# Redesigning a minibinder against a Gemmataceae TIGR03066 family protein

The target is a TIGR03066 family protein from Gemmataceae.

Target sequence: MKRFAAVVIALAVVGIARAEEKANPTGTWKWTTEFGGKKRETTLKLKLEGDKLTGSMPGRQNTETKIENGTFKNGEVSFTVTREFQGNKVTSKYTAKITGDTMKGTIETERDGKTQKRDFEAKRATD

Starting binder sequence: GEDEEELDVDEMLEFIIYLEFIVKEDEEGGEGALSNEEEIQQAIQLAEPLEEAVEELEDEDDKRILKRILRKIRRKLRRKLRRLSQ

In silico complex, binder last:
Amino acid sequence: MKRFAAVVIALAVVGIARAEEKANPTGTWKWTTEFGGKKRETTLKLKLEGDKLTGSMPGRQNTETKIENGTFKNGEVSFTVTREFQGNKVTSKYTAKITGDTMKGTIETERDGKTQKRDFEAKRATD
Amino acid sequence: GEDEEELDVDEMLEFIIYLEFIVKEDEEGGEGALSNEEEIQQAIQLAEPLEEAVEELEDEDDKRILKRILRKIRRKLRRKLRRLSQ
């Protein structure tokens, strides 16, 4: 029995012309992850200052997880997030292409040399 | 709000997604995502405290769903560990 992540719907019409000229990662981005048939929204805040990409994933009570190793090049963002829970550590690498108000790419989670990849598609939200 | 949250579901999901991937690869009879006893024990050491943390969640649907996922993961990990230890 297999459970599928949210279906990737390609909406190329909205962002094609903008993405190739002036992709801008700065802003708030949101996407949905499904687990057990329930949807959960993830928020990512990014800021590009010069060539430096910084950001965070907000949590409850104004807690935030900062991204690391952020880059923005040729319309593509790349960064990592490391999470630690009771001595357990995983690292997730995000790589995605920005097309207008859409960010589409992959999340690669790694622990002890094992790698798991999944797709994600985020939409720009109001700050 | 003046909620006191000990655990953020977003933080837990990265660990749970990792565990589900490892177990899924093993269940499909493919490449050994859990290829030795140490890897299986490390996965169990992650899954057990996650199960405890899920019990503290306020959202009953989240709690029910995540408990089911983690229990399945733990059962498969324990079965795999027994096979490799014998």
């Amino acid at each position: 029995m297999k459970r599928f992540a949210a279906v990737v719907i390609a909406l190329a019409v909205v962002g094609i012309a903008r993405a190739e000229e002036k992709a801008n990662p700065t802003g708030t981005w949101k996407w949905t992850t499904e687990f057990g048939g329930k949807k959960r929204e993830t928020t990512l805040k990014l800021k590009l200052e010069g060539d430096k990409l910084t950001g965070s994933m907000p949590g409850r009570q104004n807690t935030e997880t900062k991204i690391e190793n952020g880059t923005f090049k040729n319309g593509e963002v790349s960064f990592t997030v490391t999470r630690e829970f009771q001595g357990n550590k995983v690292t997730s690498k995000y790589t995605a292409k920005i097309t207008g108000d859409t960010m589409k790419g992959t999340i690669e989670t790694e622990r002890d040399g094992k790698t798991q990849k999944r797709d994600f598609e985020a939409k720009r939200a109001t700050d | 709000g003046e909620d006191e949250e000990e655990l953020d579901v977003d933080e837990m999901l990265e660990f749970i997604i990792y565990l589900e991937f490892i177990v899924k690869e093993d269940e499909e009879g493919g490449e050994g995502a859990l290829s030795n006893e140490e890897e299986i024990q490390q996965a169990i050491q992650l899954a057990e405290p996650l199960e405890e943390a899920v019990e503290e969640l306020e959202d009953e649907d989240d709690k029910r769903i995540l408990k089911r996922i983690l229990r399945k993961i733990r059962r498969k990990l324990r079965r795999k560990l027994r096979r490799l230890s014998q």

All structures and effects on binding described here are computed, and none has been tested experimentally.

## Trial 1: Asp8 to Glu

The modeled complex suggests that changing binder Asp8 to Glu leaves binding about the same. This loop residue gives up a salt bridge with target Arg40, while the longer Glu rests against target Gly59 and Arg60 and hydrogen-bonds to the Arg60 backbone. The exchange appears even, and the starting design remains the running best.

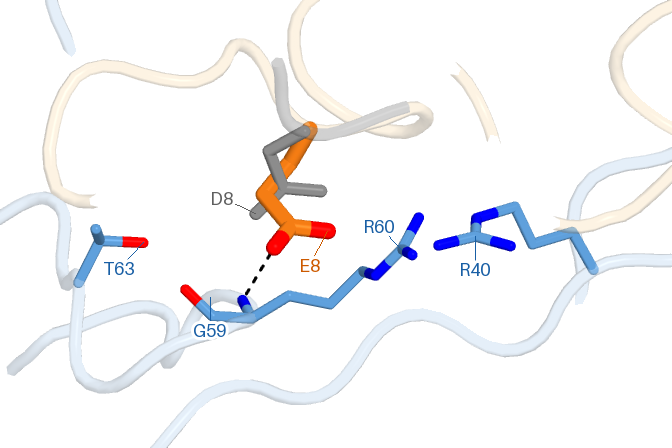
Asp8 to Glu near target Arg40, Gly59 and Arg60, with the old side chain gray, the new one orange and target residues blue. These views use one predicted model apiece and draw its polar contacts as dashes; only those that persist from model to model count as bonds in the text.

## Trial 2: Glu14 to Leu

The model suggests that changing Glu14 to Leu, in the binder's first helix, lowers affinity. Glu14 hydrogen-bonds to target Ser92 and forms a salt bridge with target Arg118. Leu retains only the packing against target Arg83. Binder Glu11 gains a salt bridge with Arg83, but this apparently cannot make up for the missing carboxylate. Glu14 stays.

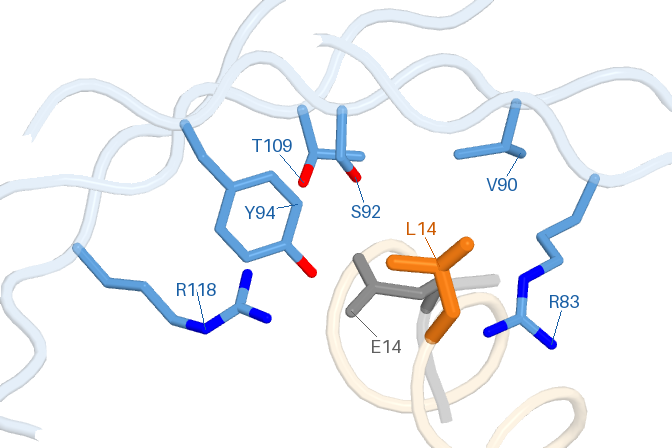
Glu14 to Leu among target Arg83, Ser92, Thr109 and Arg118.

## Trial 3: Leu46 to Gly and Ile65 to Leu

Our model suggests that changing binder Leu46 to Gly and Ile65 to Leu greatly hinders recognition of the target. In the running best, Leu46 in the second helix lies against target Asn88 and Arg111, and Ile65 in the third meets target Phe35 and Lys38. Gly removes a packing side chain and Leu reshapes one, but the variant cannot be placed reliably, so the cause is uncertain. Neither is kept.

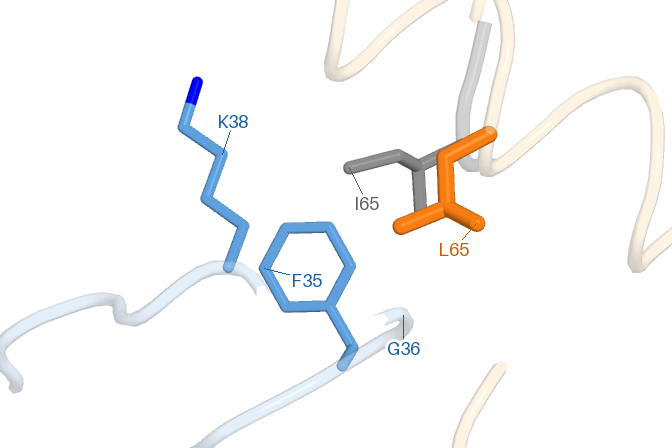
Ile65 to Leu near target Phe35, Gly36 and Lys38, with the variant laid onto the earlier pose.

## Trial 4: Asp10 to Trp

Judged against the running best, changing binder Asp10 to Trp gives diminished predicted binding. Asp10, in the first helix, pairs with target Arg40, and a bulky, neutral ring cannot supply that salt bridge. This explanation is tentative because the variant's pose is unreliable. Asp10 stays.

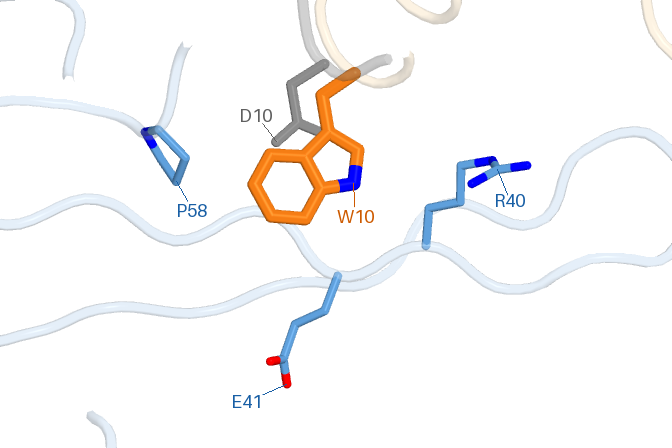
Asp10 to Trp beside target Arg40, Glu41 and Pro58.

## Trial 5: Leu13 to Met and Glu14 to Leu

With the running best as the baseline, changing binder Leu13 to Met and Glu14 to Leu sharply lowers predicted affinity. Leu13 normally touches target Phe35, and Leu14 again removes the carboxylate facing target Ser92 and Arg118. The drop exceeds that for Leu14 alone, so Met may add to the cost, though no trustworthy pose shows how. Both are discarded.

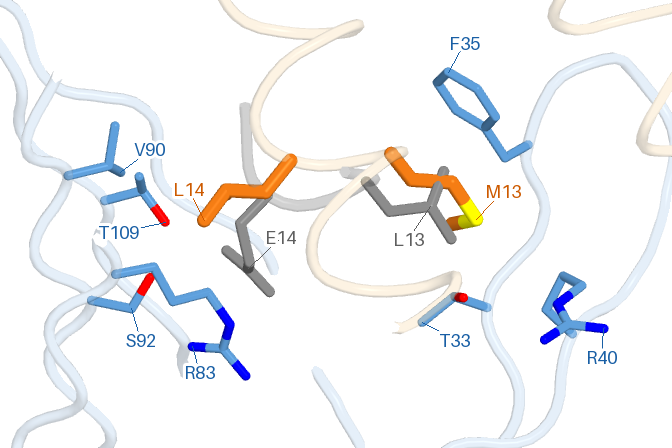
Leu13 to Met and Glu14 to Leu near target Phe35, Arg83 and Ser92.

## Trial 6: Pro49 to Gly

After binder Pro49 changes to Gly, the binder is predicted to hold the target more tightly. Pro49, in the second helix, packs against target Phe85, whereas Gly only grazes Phe85 and Gln86. Elsewhere, binder Asp10 gains a hydrogen bond to target Thr42. The local contacts do not explain the gain, but removing a rigid proline may let the helix settle differently. This design becomes the running best.

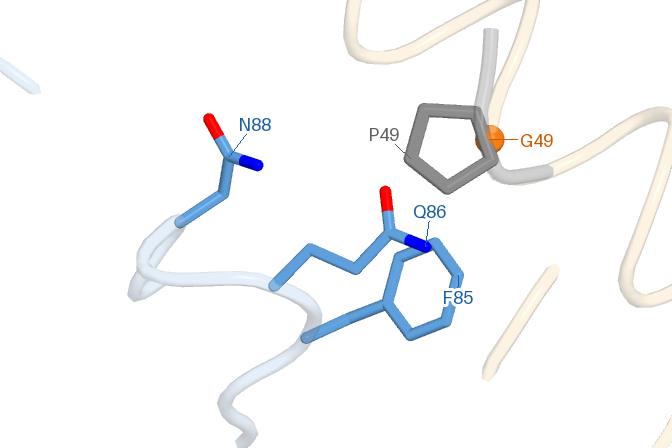
Pro49 to Gly beside target Phe85, Gln86 and Asn88.

## Trial 7: Glu14 to Arg

The modeled complex suggests that changing binder Glu14 to Arg loosens binding considerably. In the running best, Glu14 hydrogen-bonds to target Ser92 and Thr109 and pairs with target Arg118. Arg loses these links and only brushes target Met57, Val81, Ser92 and Tyr94. A positive charge probably suits this site poorly, with target Arg83 and Arg118 nearby. Glu14 stays.

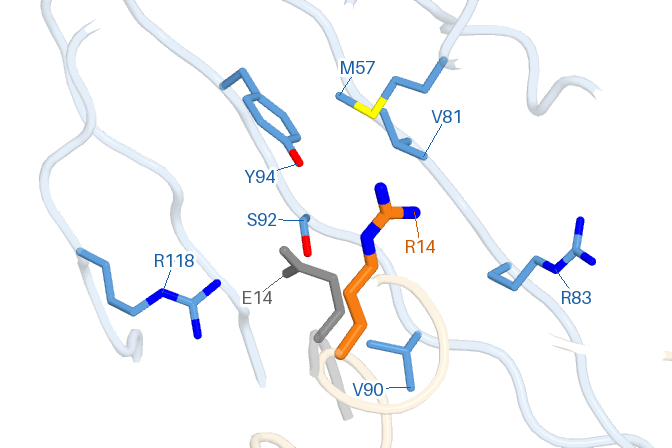
Glu14 to Arg among target Met57, Val81, Arg83, Ser92, Tyr94 and Arg118.

## Trial 8: Asp61 to Glu

The model suggests that changing Asp61 to Glu, in the binder's third helix, leaves affinity lower than before. Asp61 only skims target Lys38, and Glu makes no lasting contact. Binder Glu6 and Asp8 also lose their packing against target Arg60 and Gly59, respectively. So small a local change does not readily explain the result. The replacement is dropped.

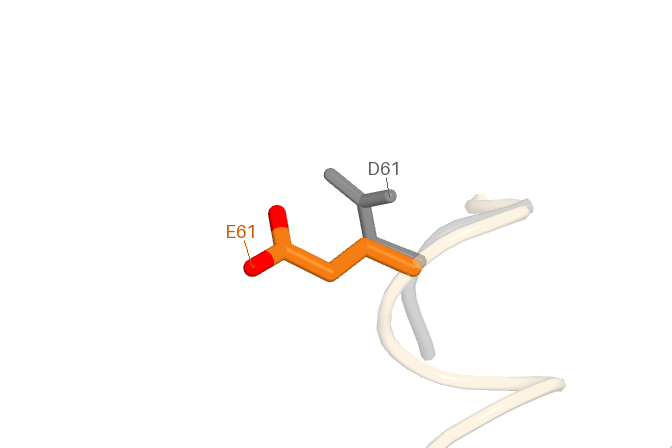
Asp61 to Glu, with the old binder laid onto the new pose and no target residue close enough to draw.

## Trial 9: Gln42 to Asn and Asp61 to Glu

Our model suggests that changing binder Gln42 to Asn and Asp61 to Glu hinders recognition. In the second helix, the shorter Asn loses a faint contact with target Asp112, while position 61 still just reaches target Lys38. Packing elsewhere is reshuffled, with no clear cause for the decline. Glu61 alone also fares worse, so Asn cannot be singled out. Neither is kept.

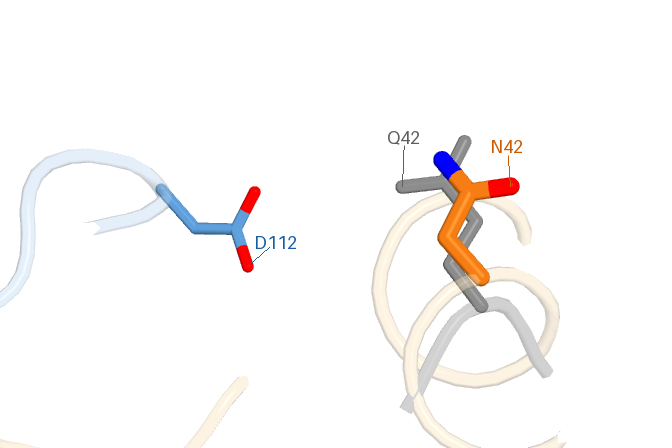
Gln42 to Asn near target Asp112.

## Trial 10: Met12 to Ala and Ala43 to Asn

Judged against the running best, changing binder Met12 to Ala and Ala43 to Asn confers improved predicted binding. Position 12, in the first helix, has no steady target contact before or after. In the second helix, Asn43 hydrogen-bonds to target Arg111, which Ala did not reach. Binder Tyr18 shifts its hydrogen bond from the Arg111 side chain to its backbone and gains packing against target Lys114.

An amide oxygen is a good partner for arginine, but neither replacement is tested alone, so the credit belongs to the pair. Both enter the running best.

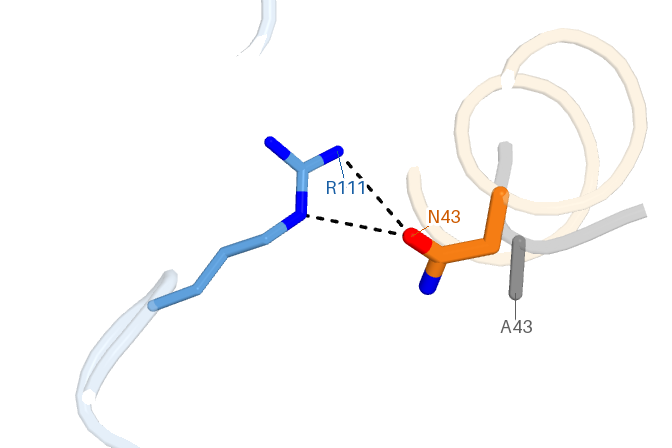
Ala43 to Asn beside target Arg111.

## Trial 11: Glu14 to Val

With the running best as the baseline, changing binder Glu14 to Val lowers predicted affinity. Like Leu, Val keeps contact with target Arg83 but offers nothing polar to target Ser92, Thr109 or Arg118. Losing those links without compensation is the likely cost. Glu14 stays.

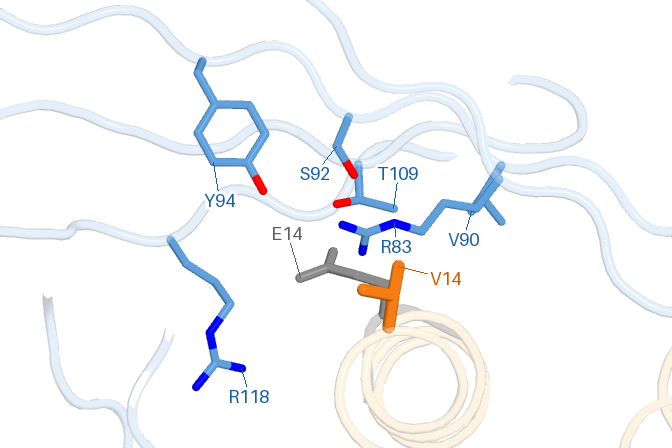
Glu14 to Val among target Arg83, Ser92, Thr109 and Arg118.

## Trial 12: Glu14 to Lys, Phe15 to Glu and Asp61 to Ser

After binder Glu14 changes to Lys, Phe15 to Glu and Asp61 to Ser, the binder is expected to hold on far more loosely. It also adopts a different pose. Lys14 hydrogen-bonds to target Thr42 but sits near the like charge of target Arg83. Phe15, in the first helix, had covered target Arg83 to Phe85 and Asn88 to Val90, whereas Glu15 pairs with target Arg40 and Arg60. Ser61 leaves target Lys38 and grazes target Lys114.

Losing both the carboxylate and the neighboring aromatic ring plausibly dislodges the helix, though the effects cannot be separated. None is kept.

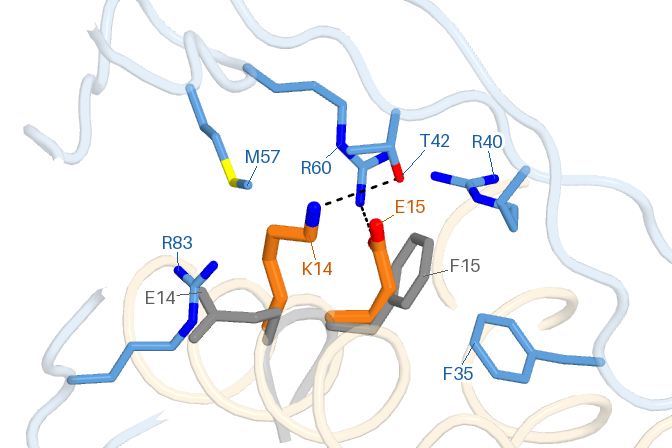
Glu14 to Lys and Phe15 to Glu near target Arg40, Thr42, Arg60 and Arg83, with the old binder laid onto the new pose.

## Trial 13: Asp3 to Trp and Ile22 to Ser

The modeled complex suggests that changing binder Asp3 to Trp and Ile22 to Ser greatly loosens binding. Asp3, in the opening loop, makes a backbone hydrogen bond to target Arg60, and Ile22, in the first helix, leans on target Lys114. Neither new residue keeps a steady contact, and binder Tyr18 loses its bond to the target Arg111 backbone. Either replacement could be responsible, and both are discarded.

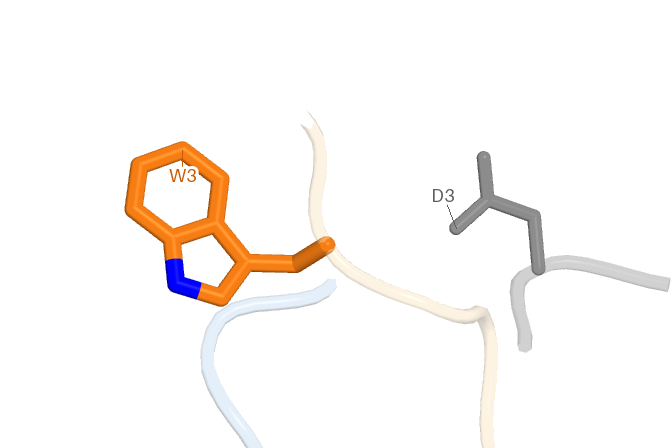
Asp3 to Trp, with the old binder laid onto the new pose and no target residue close enough to draw.

## Trial 14: Glu6 to Pro

The model suggests that changing binder Glu6 to Pro leaves affinity much lower than before. This loop residue engages target Arg60 through packing, a salt bridge and a backbone hydrogen bond. Pro instead touches target Gln61. It lacks both a charge and a backbone NH and restricts the loop's shape, which probably explains the loss. Glu6 stays.

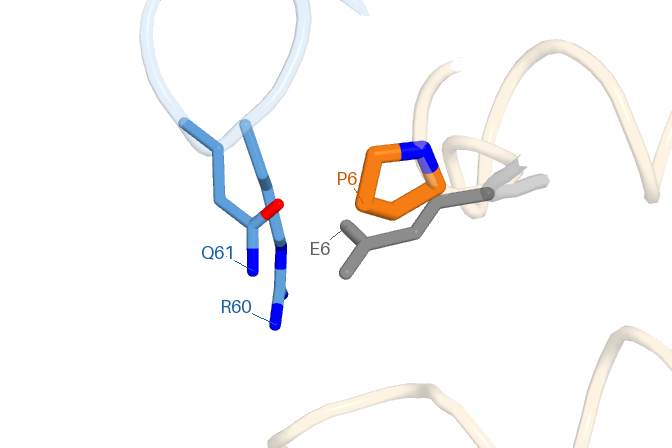
Glu6 to Pro beside target Arg60 and Gln61.

## Trial 15: Leu7 to Ile, Tyr18 to Phe and Ala33 to Phe

Our model suggests that changing binder Leu7 to Ile, Tyr18 to Phe and Ala33 to Phe enhances recognition. Ile7 preserves the opening loop's contact with target Phe85. Phe18, in the first helix, still lies against target Arg111 and Lys114, but lacks the hydroxyl that bonded to the Arg111 backbone. In the loop after that helix, Phe33 only brushes Lys114, losing the packing and backbone hydrogen bond of Ala33.

The contacts do not account for the gain, although they imply that those hydrogen bonds are dispensable in this combination. All three replacements enter the running best.

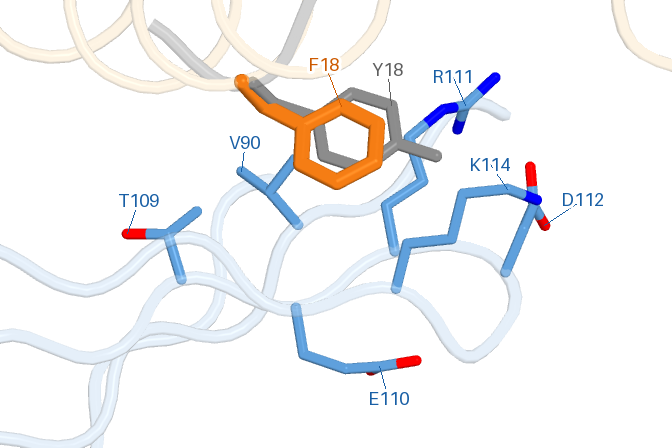
Tyr18 to Phe near target Thr109, Arg111 and Lys114.

## Trial 16: Asp61 to Glu

Judged against the running best, changing binder Asp61 to Glu confers essentially no change in predicted binding. This time Glu packs against target Lys38 and forms a salt bridge, where Asp hardly touched it. Binder Asp59 and Asp62 already pair with that lysine, so another acid may add little. The same replacement fared worse in an earlier design, so its effect seems to depend on context. Asp61 stays.

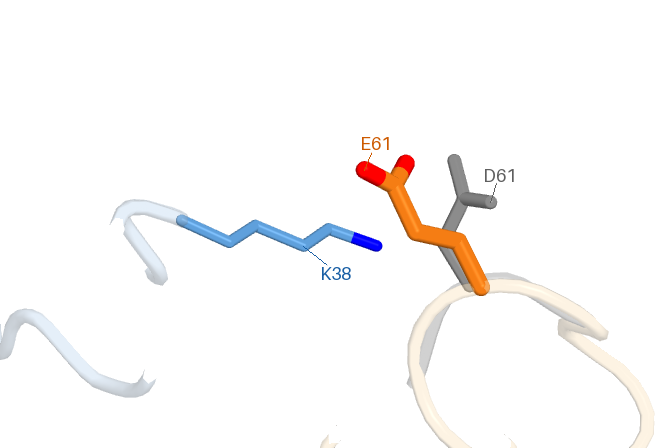
Asp61 to Glu beside target Lys38.

## Trial 17: Glu14 to Val, Phe15 to Tyr and Leu66 to Phe

With the running best as the baseline, changing binder Glu14 to Val, Phe15 to Tyr and Leu66 to Phe keeps predicted affinity about level. Val14 again forfeits the polar links to target Ser92, Thr109 and Arg118. Tyr15 keeps much of the ring's packing and adds hydrogen bonds to the backbone of target Arg83, Phe85 and Asn88. In the third helix, Phe66 retains target Phe35 and also reaches target Arg40.

Val14 alone was costly earlier, so these new contacts may offset it. The running best is unchanged.

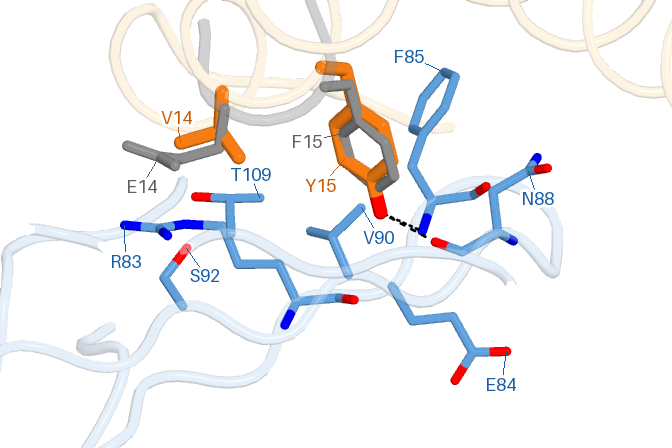
Glu14 to Val and Phe15 to Tyr near target Arg83, Phe85, Asn88, Ser92 and Thr109.

## The final design

The overall best design comes from trial 15. It carries Leu7 to Ile, Met12 to Ala, Tyr18 to Phe, Ala33 to Phe, Ala43 to Asn and Pro49 to Gly. Its interface is modeled with confidence, and it is predicted to bind far better than the starting design.

Final binder sequence: GEDEEEIDVDEALEFIIFLEFIVKEDEEGGEGFLSNEEEIQQNIQLAEGLEEAVEELEDEDDKRILKRILRKIRRKLRRKLRRLSQ

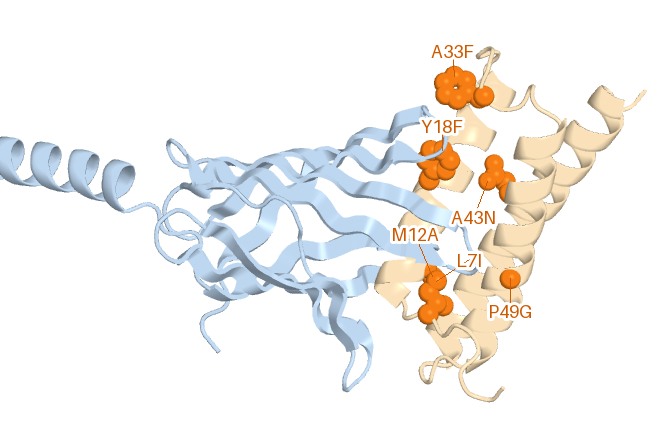
The final complex, with the target pale blue, the binder pale orange and side chains that differ from the start as orange spheres.

## What this target wants from a binder

The predictions favor acidic side chains facing the target's basic residues. Binder Glu6 pairs with target Arg60, Asp10 with Arg40, and Glu14 with Arg118, while also bonding to Ser92 and Thr109. Binder Glu39 pairs with target Lys114, and Asp59 and Asp62 with Lys38, though these positions are not varied.

They also favor nonpolar cover for the target's two interface phenylalanines. Binder Ile7, Phe15, Leu46, Leu50 and Ala53 surround Phe85, while Val9, Leu13, Ile65, Leu66 and Ile69 meet Phe35. Aromatic rings suit binder positions 15 and 18. Gly is favored over Pro at 49, and Asn43, facing target Arg111, is supported together with Ala12.

The predictions argue against a positive charge at binder position 14, or a nonpolar residue there without compensating changes. They also disfavor Pro at 6 and Trp at 10 and, less certainly, stripping the packing side chains from 15, 22 or 46. Lengthening the acid at 8 or 61 brings no predicted gain, even when it adds contacts.